# Side-chain edits in a minibinder against ribosome-binding factor A

Target, ribosome-binding factor A of Thermodesulfovibrio yellowstonii: MQPYKRAQRLKVLLKEEVAEIILHKIKDPRLGFITVTDVELSDDLRIAKVFISVLKTEDRQLTLQILNDAKGFVRSEIAKRLRIKIIPTFEFLFDESIDRGFRIDQLLKEIKKTSEEV

Starting binder, 72 residues: MSLLELIEFFAENMHTYSEKTFLRLQKKQVEKYRDWLRENEPEKSEEEVEELAKRLNKGMDLILEEMRRERQ

The binder's three helices began against three parts of the target. Helix 1 lay across a strand-and-loop patch comprising target Phe33 to Thr35 and Ser53 to Leu55. The following loop and helix 2 ran along the target helix bearing Lys15 to His24, while helices 1 and 3 met the target's C-terminal region.

Nothing was tested at the bench: the structures and all effects on binding were computational predictions. Each mutant was made from, and compared with, the best design up to that point, called the parent sequence.

## The C-terminal region and the strand patch

Changing binder Lys58 to His left the calculation essentially indifferent. The lysine, in helix 3, had rested against target Thr114, whereas histidine found no lasting partner, so that contact appeared dispensable. The parent sequence was kept.

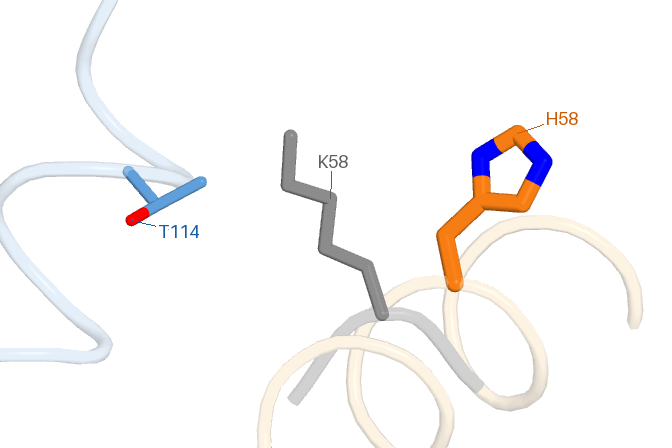
Binder Lys58 to His near target Thr114, with the old side chain gray, the new one orange and target residues blue. These views use one predicted model apiece and draw its polar contacts as dashes; only those that persist from model to model count as bonds in the text.

The mutant combining binder Phe9 to Gln and Thr21 to Tyr was strongly disfavored by the calculation. Phe9, in helix 1, had nestled among target Phe33, Ile34, Ser53, Val54 and Leu55, and Thr21, in helix 2, had hydrogen-bonded to target Glu16. The mutant could not be placed reliably. Lost aromatic packing, added bulk beside Glu16 or both may have been responsible.

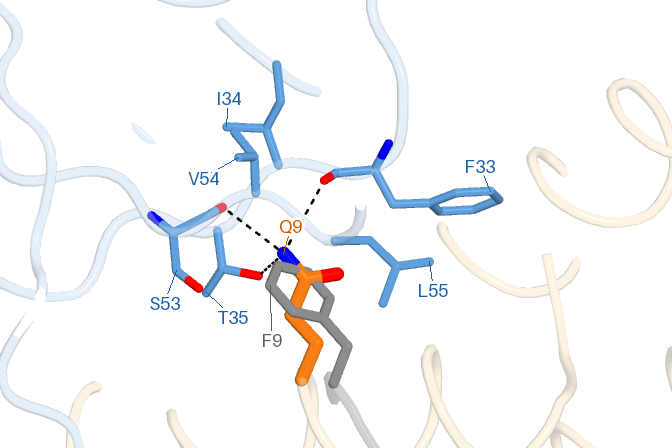
Binder Phe9 to Gln among target Phe33, Ile34, Thr35, Ser53, Val54 and Leu55.

Binder Glu70 to Gln was neither favored nor disfavored, and was not retained. Neither side chain held a stable target contact from this position near the end of helix 3, consistent with its charge mattering little.

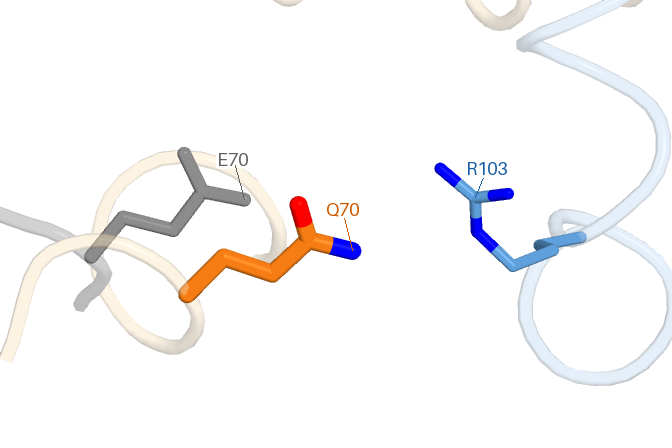
Binder Glu70 to Gln, shown with target Arg103.

The calculation heavily disfavored binder Ile7 to Asn together with Phe10 to Trp. These helix 1 residues had touched target Ile111 and Phe33, respectively, and no dependable arrangement emerged after their replacement. A polar amide may have suited Ile111 poorly, or the larger ring may not have fitted.

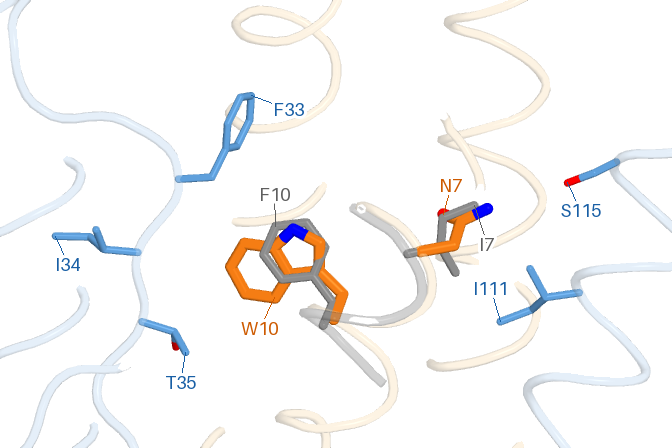
Binder Ile7 to Asn and Phe10 to Trp, with target Phe33, Ile34, Thr35, Ile111 and Ser115.

Pairing binder Ala11 to Phe with Ser18 to Phe was also strongly disfavored. Ala11, in helix 1, had sat against target Ile104, and Ser18, in the loop, had hydrogen-bonded to target Glu16. The complex became uncertain, perhaps because a ring crowded either site or because the serine hydroxyl was gone.

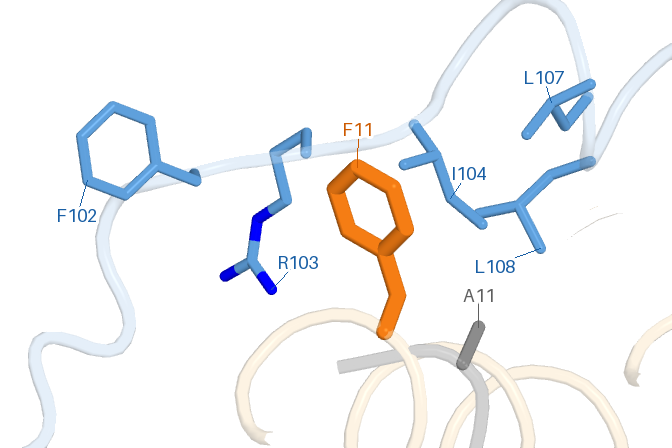
Binder Ala11 to Phe beside target Phe102, Arg103, Ile104, Leu107 and Leu108.

For binder Glu8 to Phe, the calculation showed no real preference, and the parent sequence stood. The glutamate, in helix 1, had contacted target Leu108, and the ring reached both Leu108 and Ile104. Extra hydrophobic contact thus brought no evident gain in predicted binding.

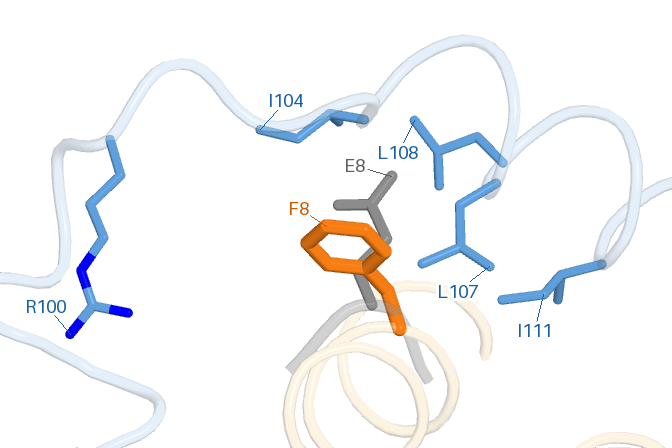
Binder Glu8 to Phe facing target Arg100, Ile104, Leu107, Leu108 and Ile111.

The binder Met14 to Ile mutant came out level with the parent sequence and was set aside. This loop position exchanged a glancing contact with target Leu107 for packing against target Phe102, apparently to little effect.

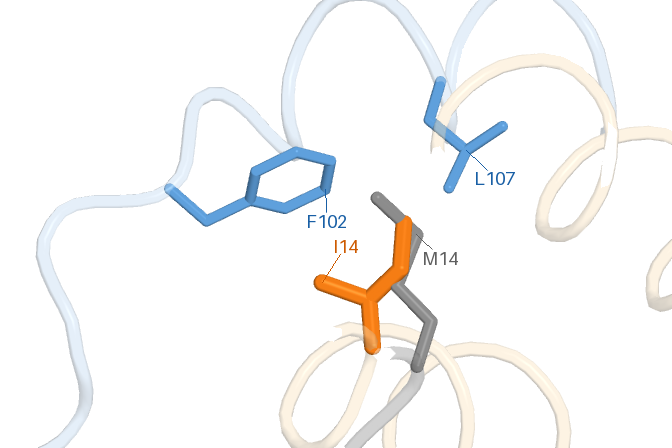
Binder Met14 to Ile with target Phe102 and Leu107.

Binder Phe9 to Tyr was disfavored by the calculation. With only a hydroxyl added to the ring that had occupied the strand patch, the binder lost its well-defined placement. The pocket between target Phe33 and Leu55 may have offered neither room nor a partner for a polar group.

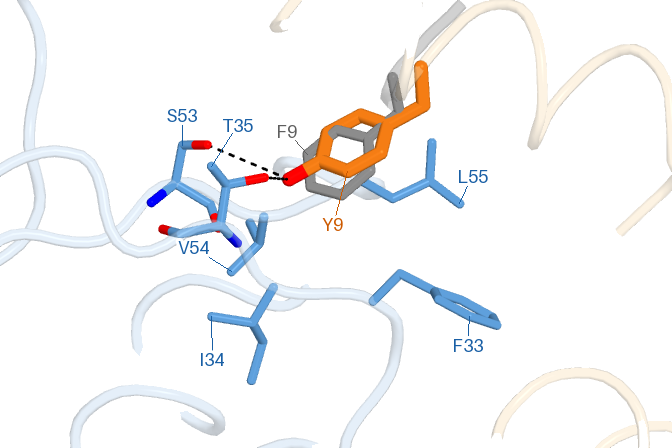
Binder Phe9 to Tyr among target Phe33, Ile34, Thr35, Ser53, Val54 and Leu55.

## Around target Leu23, Phe33 and Ile111

The calculation disfavored binder Lys28 to Gln. In helix 2, the lysine had lain against target Leu23 and His24, close to the like charge of target Lys27. Although glutamine removed that possible repulsion, the mutant's position was unresolved. The lysine's long hydrocarbon stem may have mattered more than its charge.

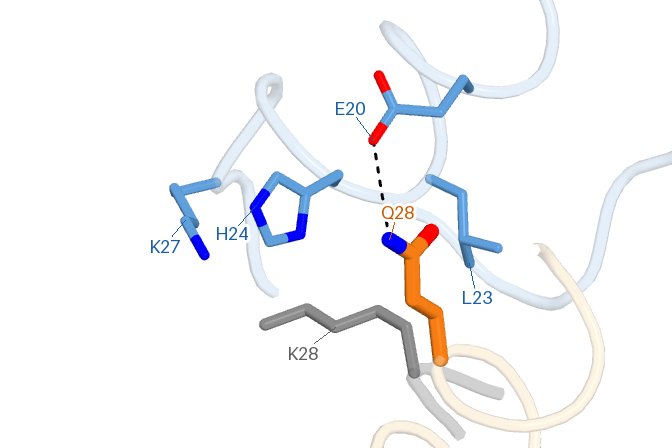
Binder Lys28 to Gln opposite target Glu20, Leu23, His24 and Lys27.

A mutant carrying binder Leu4 to Met and Phe9 to Val was disfavored by a wide margin. Leu4, early in helix 1, had made no persistent target contact, whereas Phe9 had spanned the strand patch. No reliable complex was obtained. Valine was plausibly too small for the pocket, although the two edits were not separated.

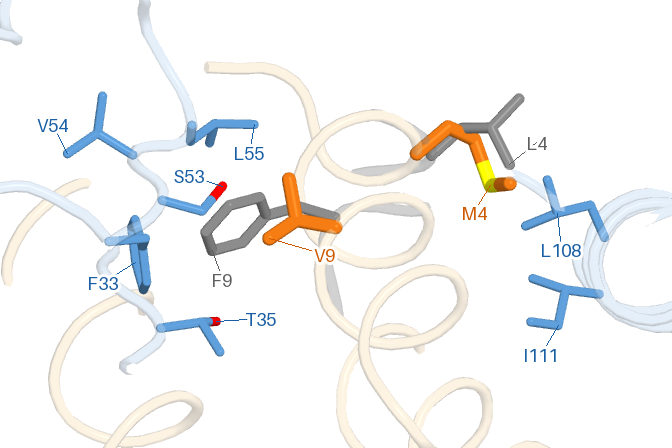
Binder Phe9 to Val and Leu4 to Met, overlaid on the parent's pose, with target residues including Phe33, Leu55, Leu108 and Ile111.

Binder Ile7 to Val was favored by the calculation, and this mutant became the parent sequence. One carbon smaller, valine still met target Ile111. Elsewhere, binder Ala11 reached target Phe102, binder Asn13 hydrogen-bonded to target Ser53, and binder Met14 touched target Thr35. Binder Thr16 gave up its backbone hydrogen bond to target Lys15 and its contacts with target Thr35 and Thr37. The smaller, still nonpolar side chain may have let helix 1 settle differently.

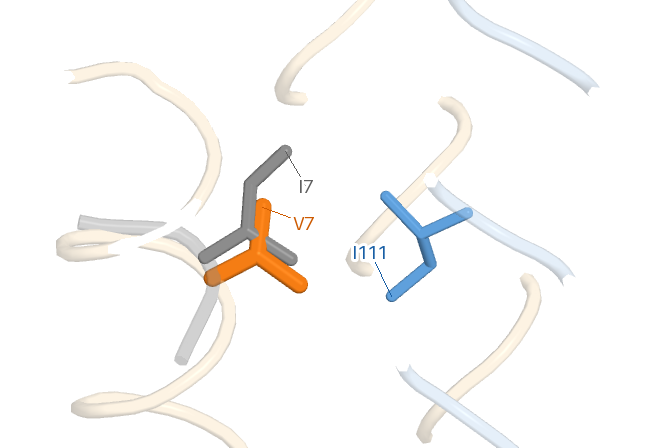
Binder Ile7 to Val against target Ile111.

Introduced together, binder Lys28 to Thr and Lys32 to Asn were strongly disfavored. Lys28 had covered target Leu23 and His24. Lys32, a turn further along helix 2, had hydrogen-bonded to the backbone of target Leu31 and Gly32 and leaned on Gly32 and Phe33. The mutant had no trustworthy placement, possibly because the shorter polar side chains could not reach those partners.

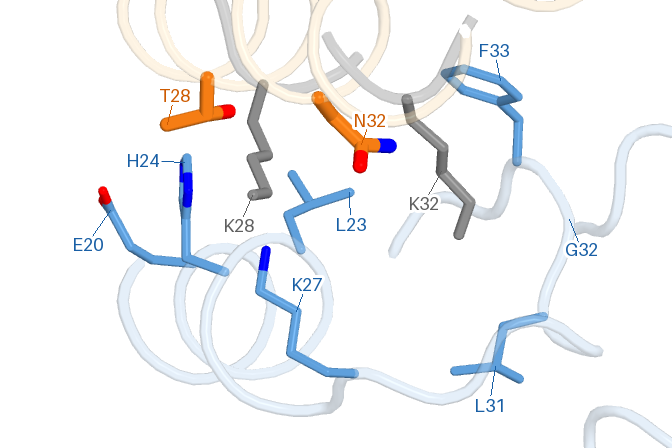
Binder Lys32 to Asn and Lys28 to Thr, with target residues including Leu23, His24, Leu31, Gly32 and Phe33.

## The target helix from Lys15 to His24

Binder Ser18 to Asn with Thr21 to Ser was heavily disfavored by the calculation. Both original residues had hydrogen-bonded to target Glu16; afterwards Asn18 had no lasting contact and Ser21 only grazed it. Binder Ala11 also lost target Phe102 and Ile104, although binder Thr16 regained some earlier contacts. Release of Glu16 was a likely cause, but neither edit could be singled out.

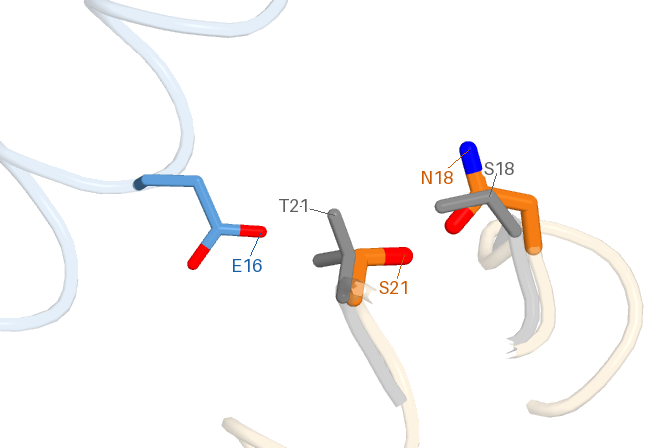
Binder Thr21 to Ser and Ser18 to Asn at target Glu16, with the old binder overlaid on the new pose.

The calculation favored binder Tyr17 to Phe, which was carried forward. The loop's ring stayed against target Lys15, Glu16 and Ala19, while the hydrogen bond to the backbone of target Val36 disappeared. The contacts alone did not explain the gain; perhaps that bond had not repaid the cost of removing the hydroxyl from water.

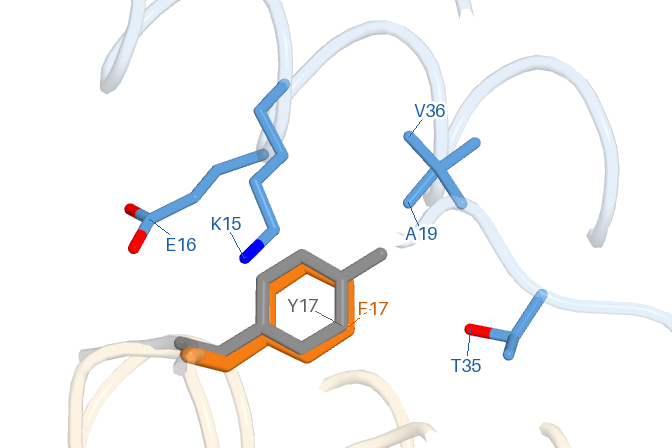
Binder Tyr17 to Phe with target Lys15, Glu16, Ala19, Thr35 and Val36.

The mutant with binder Glu8 to Lys and Lys28 to Ile was favored, and both edits entered the parent sequence. Position 8 moved from target Leu108 to Ile104, and Ile28 kept target Leu23 and His24 while adding Glu20. Binder His15 gained a hydrogen bond to target Asp99, and binder Glu66 gained packing against target Arg103. Isoleucine may have supplied nonpolar surface that glutamine and threonine lacked, but its contribution was not isolated.

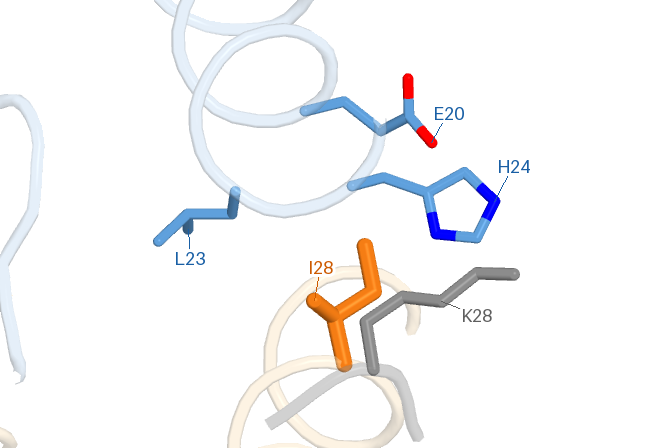
Binder Lys28 to Ile against target Glu20, Leu23 and His24.

Changing binder Leu25 to Asp was strongly disfavored by the calculation. The helix 2 leucine had rested on target Ala19 and Glu20, whereas aspartate touched target Leu23 instead. Contacts also shifted elsewhere, with binder Asn13 and Met14 losing packing against the target strands as binder Thr16 and Phe17 gained some. A carboxylate probably suited this nonpolar spot poorly, especially beside the acidic Glu20.

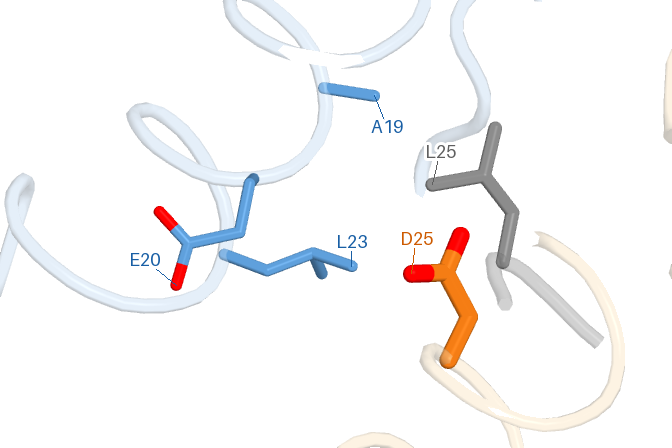
Binder Leu25 to Asp with target Ala19, Glu20 and Leu23.

## Binder helix 1 between target Phe102 and Phe33

Binder Ala11 to Val was disfavored by a large margin. The alanine methyl had fitted against target Phe102 and Ile104, and with valine the binder's position became indeterminate. This suggested a tight space, in keeping with the earlier double mutant that placed phenylalanine here.

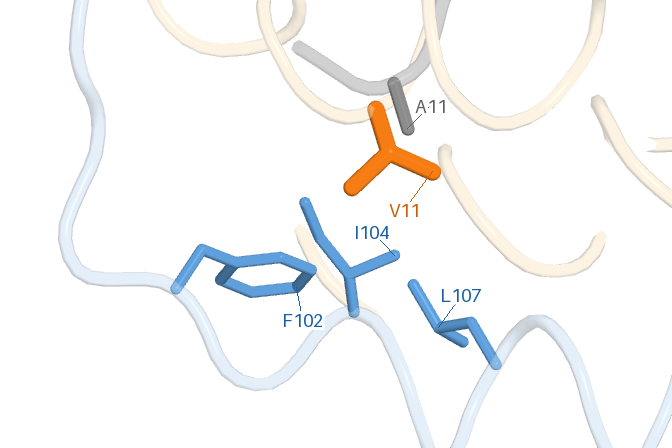
Binder Ala11 to Val beside target Phe102, Ile104 and Leu107.

The calculation strongly disfavored binder Leu6 to Glu combined with Phe10 to Asp. Leu6 had lain against target Phe33, which Phe10 only brushed, and no convincing complex remained. Two acidic groups may have disrupted this hydrophobic contact or the binder's own fold.

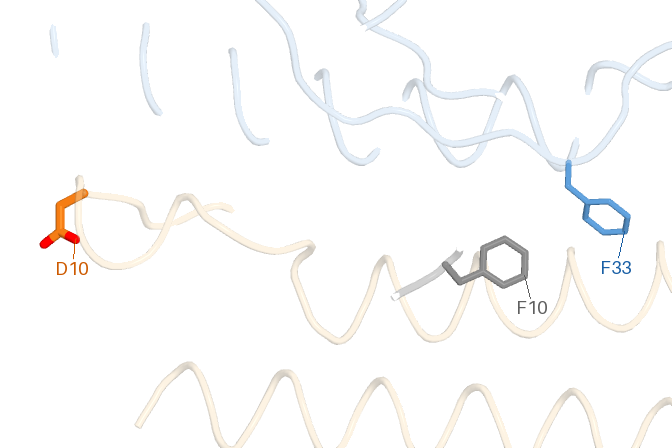
Binder Phe10 to Asp near target Phe33, with the mutant overlaid on the parent's pose.

Binder Phe9 to Lys was heavily disfavored. The ring had contacted target Phe33, Ile34, Thr35, Ser53, Val54 and Leu55, and the lysine mutant could not be positioned with any certainty. A flexible, charged chain was presumably a poor substitute in this largely nonpolar pocket.

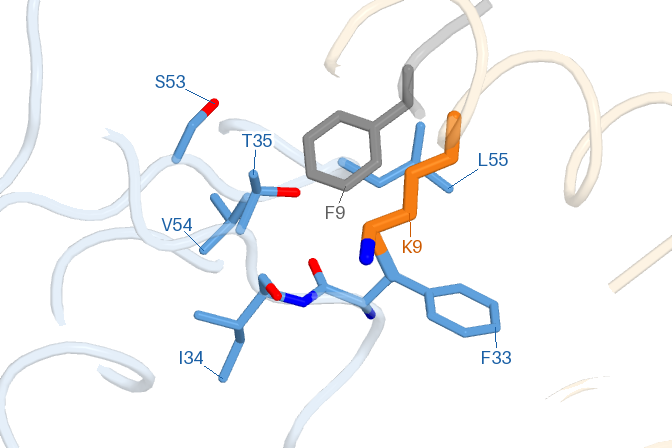
Binder Phe9 to Lys among target Phe33, Ile34, Thr35, Ser53, Val54 and Leu55.

## The whole interface

The best design carried Ile7 to Val, Glu8 to Lys, Tyr17 to Phe and Lys28 to Ile. The calculation strongly favored it over the starting binder, and its interface was predicted with confidence.

Final binder: MSLLELVKFFAENMHTFSEKTFLRLQKIQVEKYRDWLRENEPEKSEEEVEELAKRLNKGMDLILEEMRRERQ

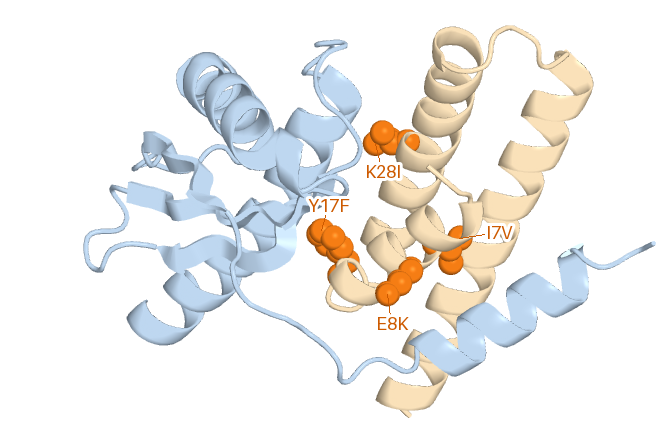
The final complex, with the target pale blue, the binder pale orange and side chains that differ from the start as orange spheres.

At the strand patch, the predictions favored phenylalanine at binder position 9. Tyrosine and lysine were disfavored alone, as were glutamine and valine within double mutants. Nearby, hydrophobic residues at binder positions 6 and 10 were preferred to a pair of acids. Toward the target's C-terminal region, compact nonpolar side chains were favored: binder Val7 against target Ile111, and binder Ala11 against target Phe102 and Ile104.

Along the target helix bearing Glu16, the predictions favored binder Ser18 and Thr21 together as its hydrogen-bond partners, flanked by nonpolar binder Phe17, Leu25 and Ile28, the last assessed only alongside Lys8. They argued against bulk at binder position 11, polar groups at 9, an acid at 25 and shorter polar side chains at 28. Single edits at binder positions 8, 14, 58 and 70 made little difference, even where they added hydrophobic contact.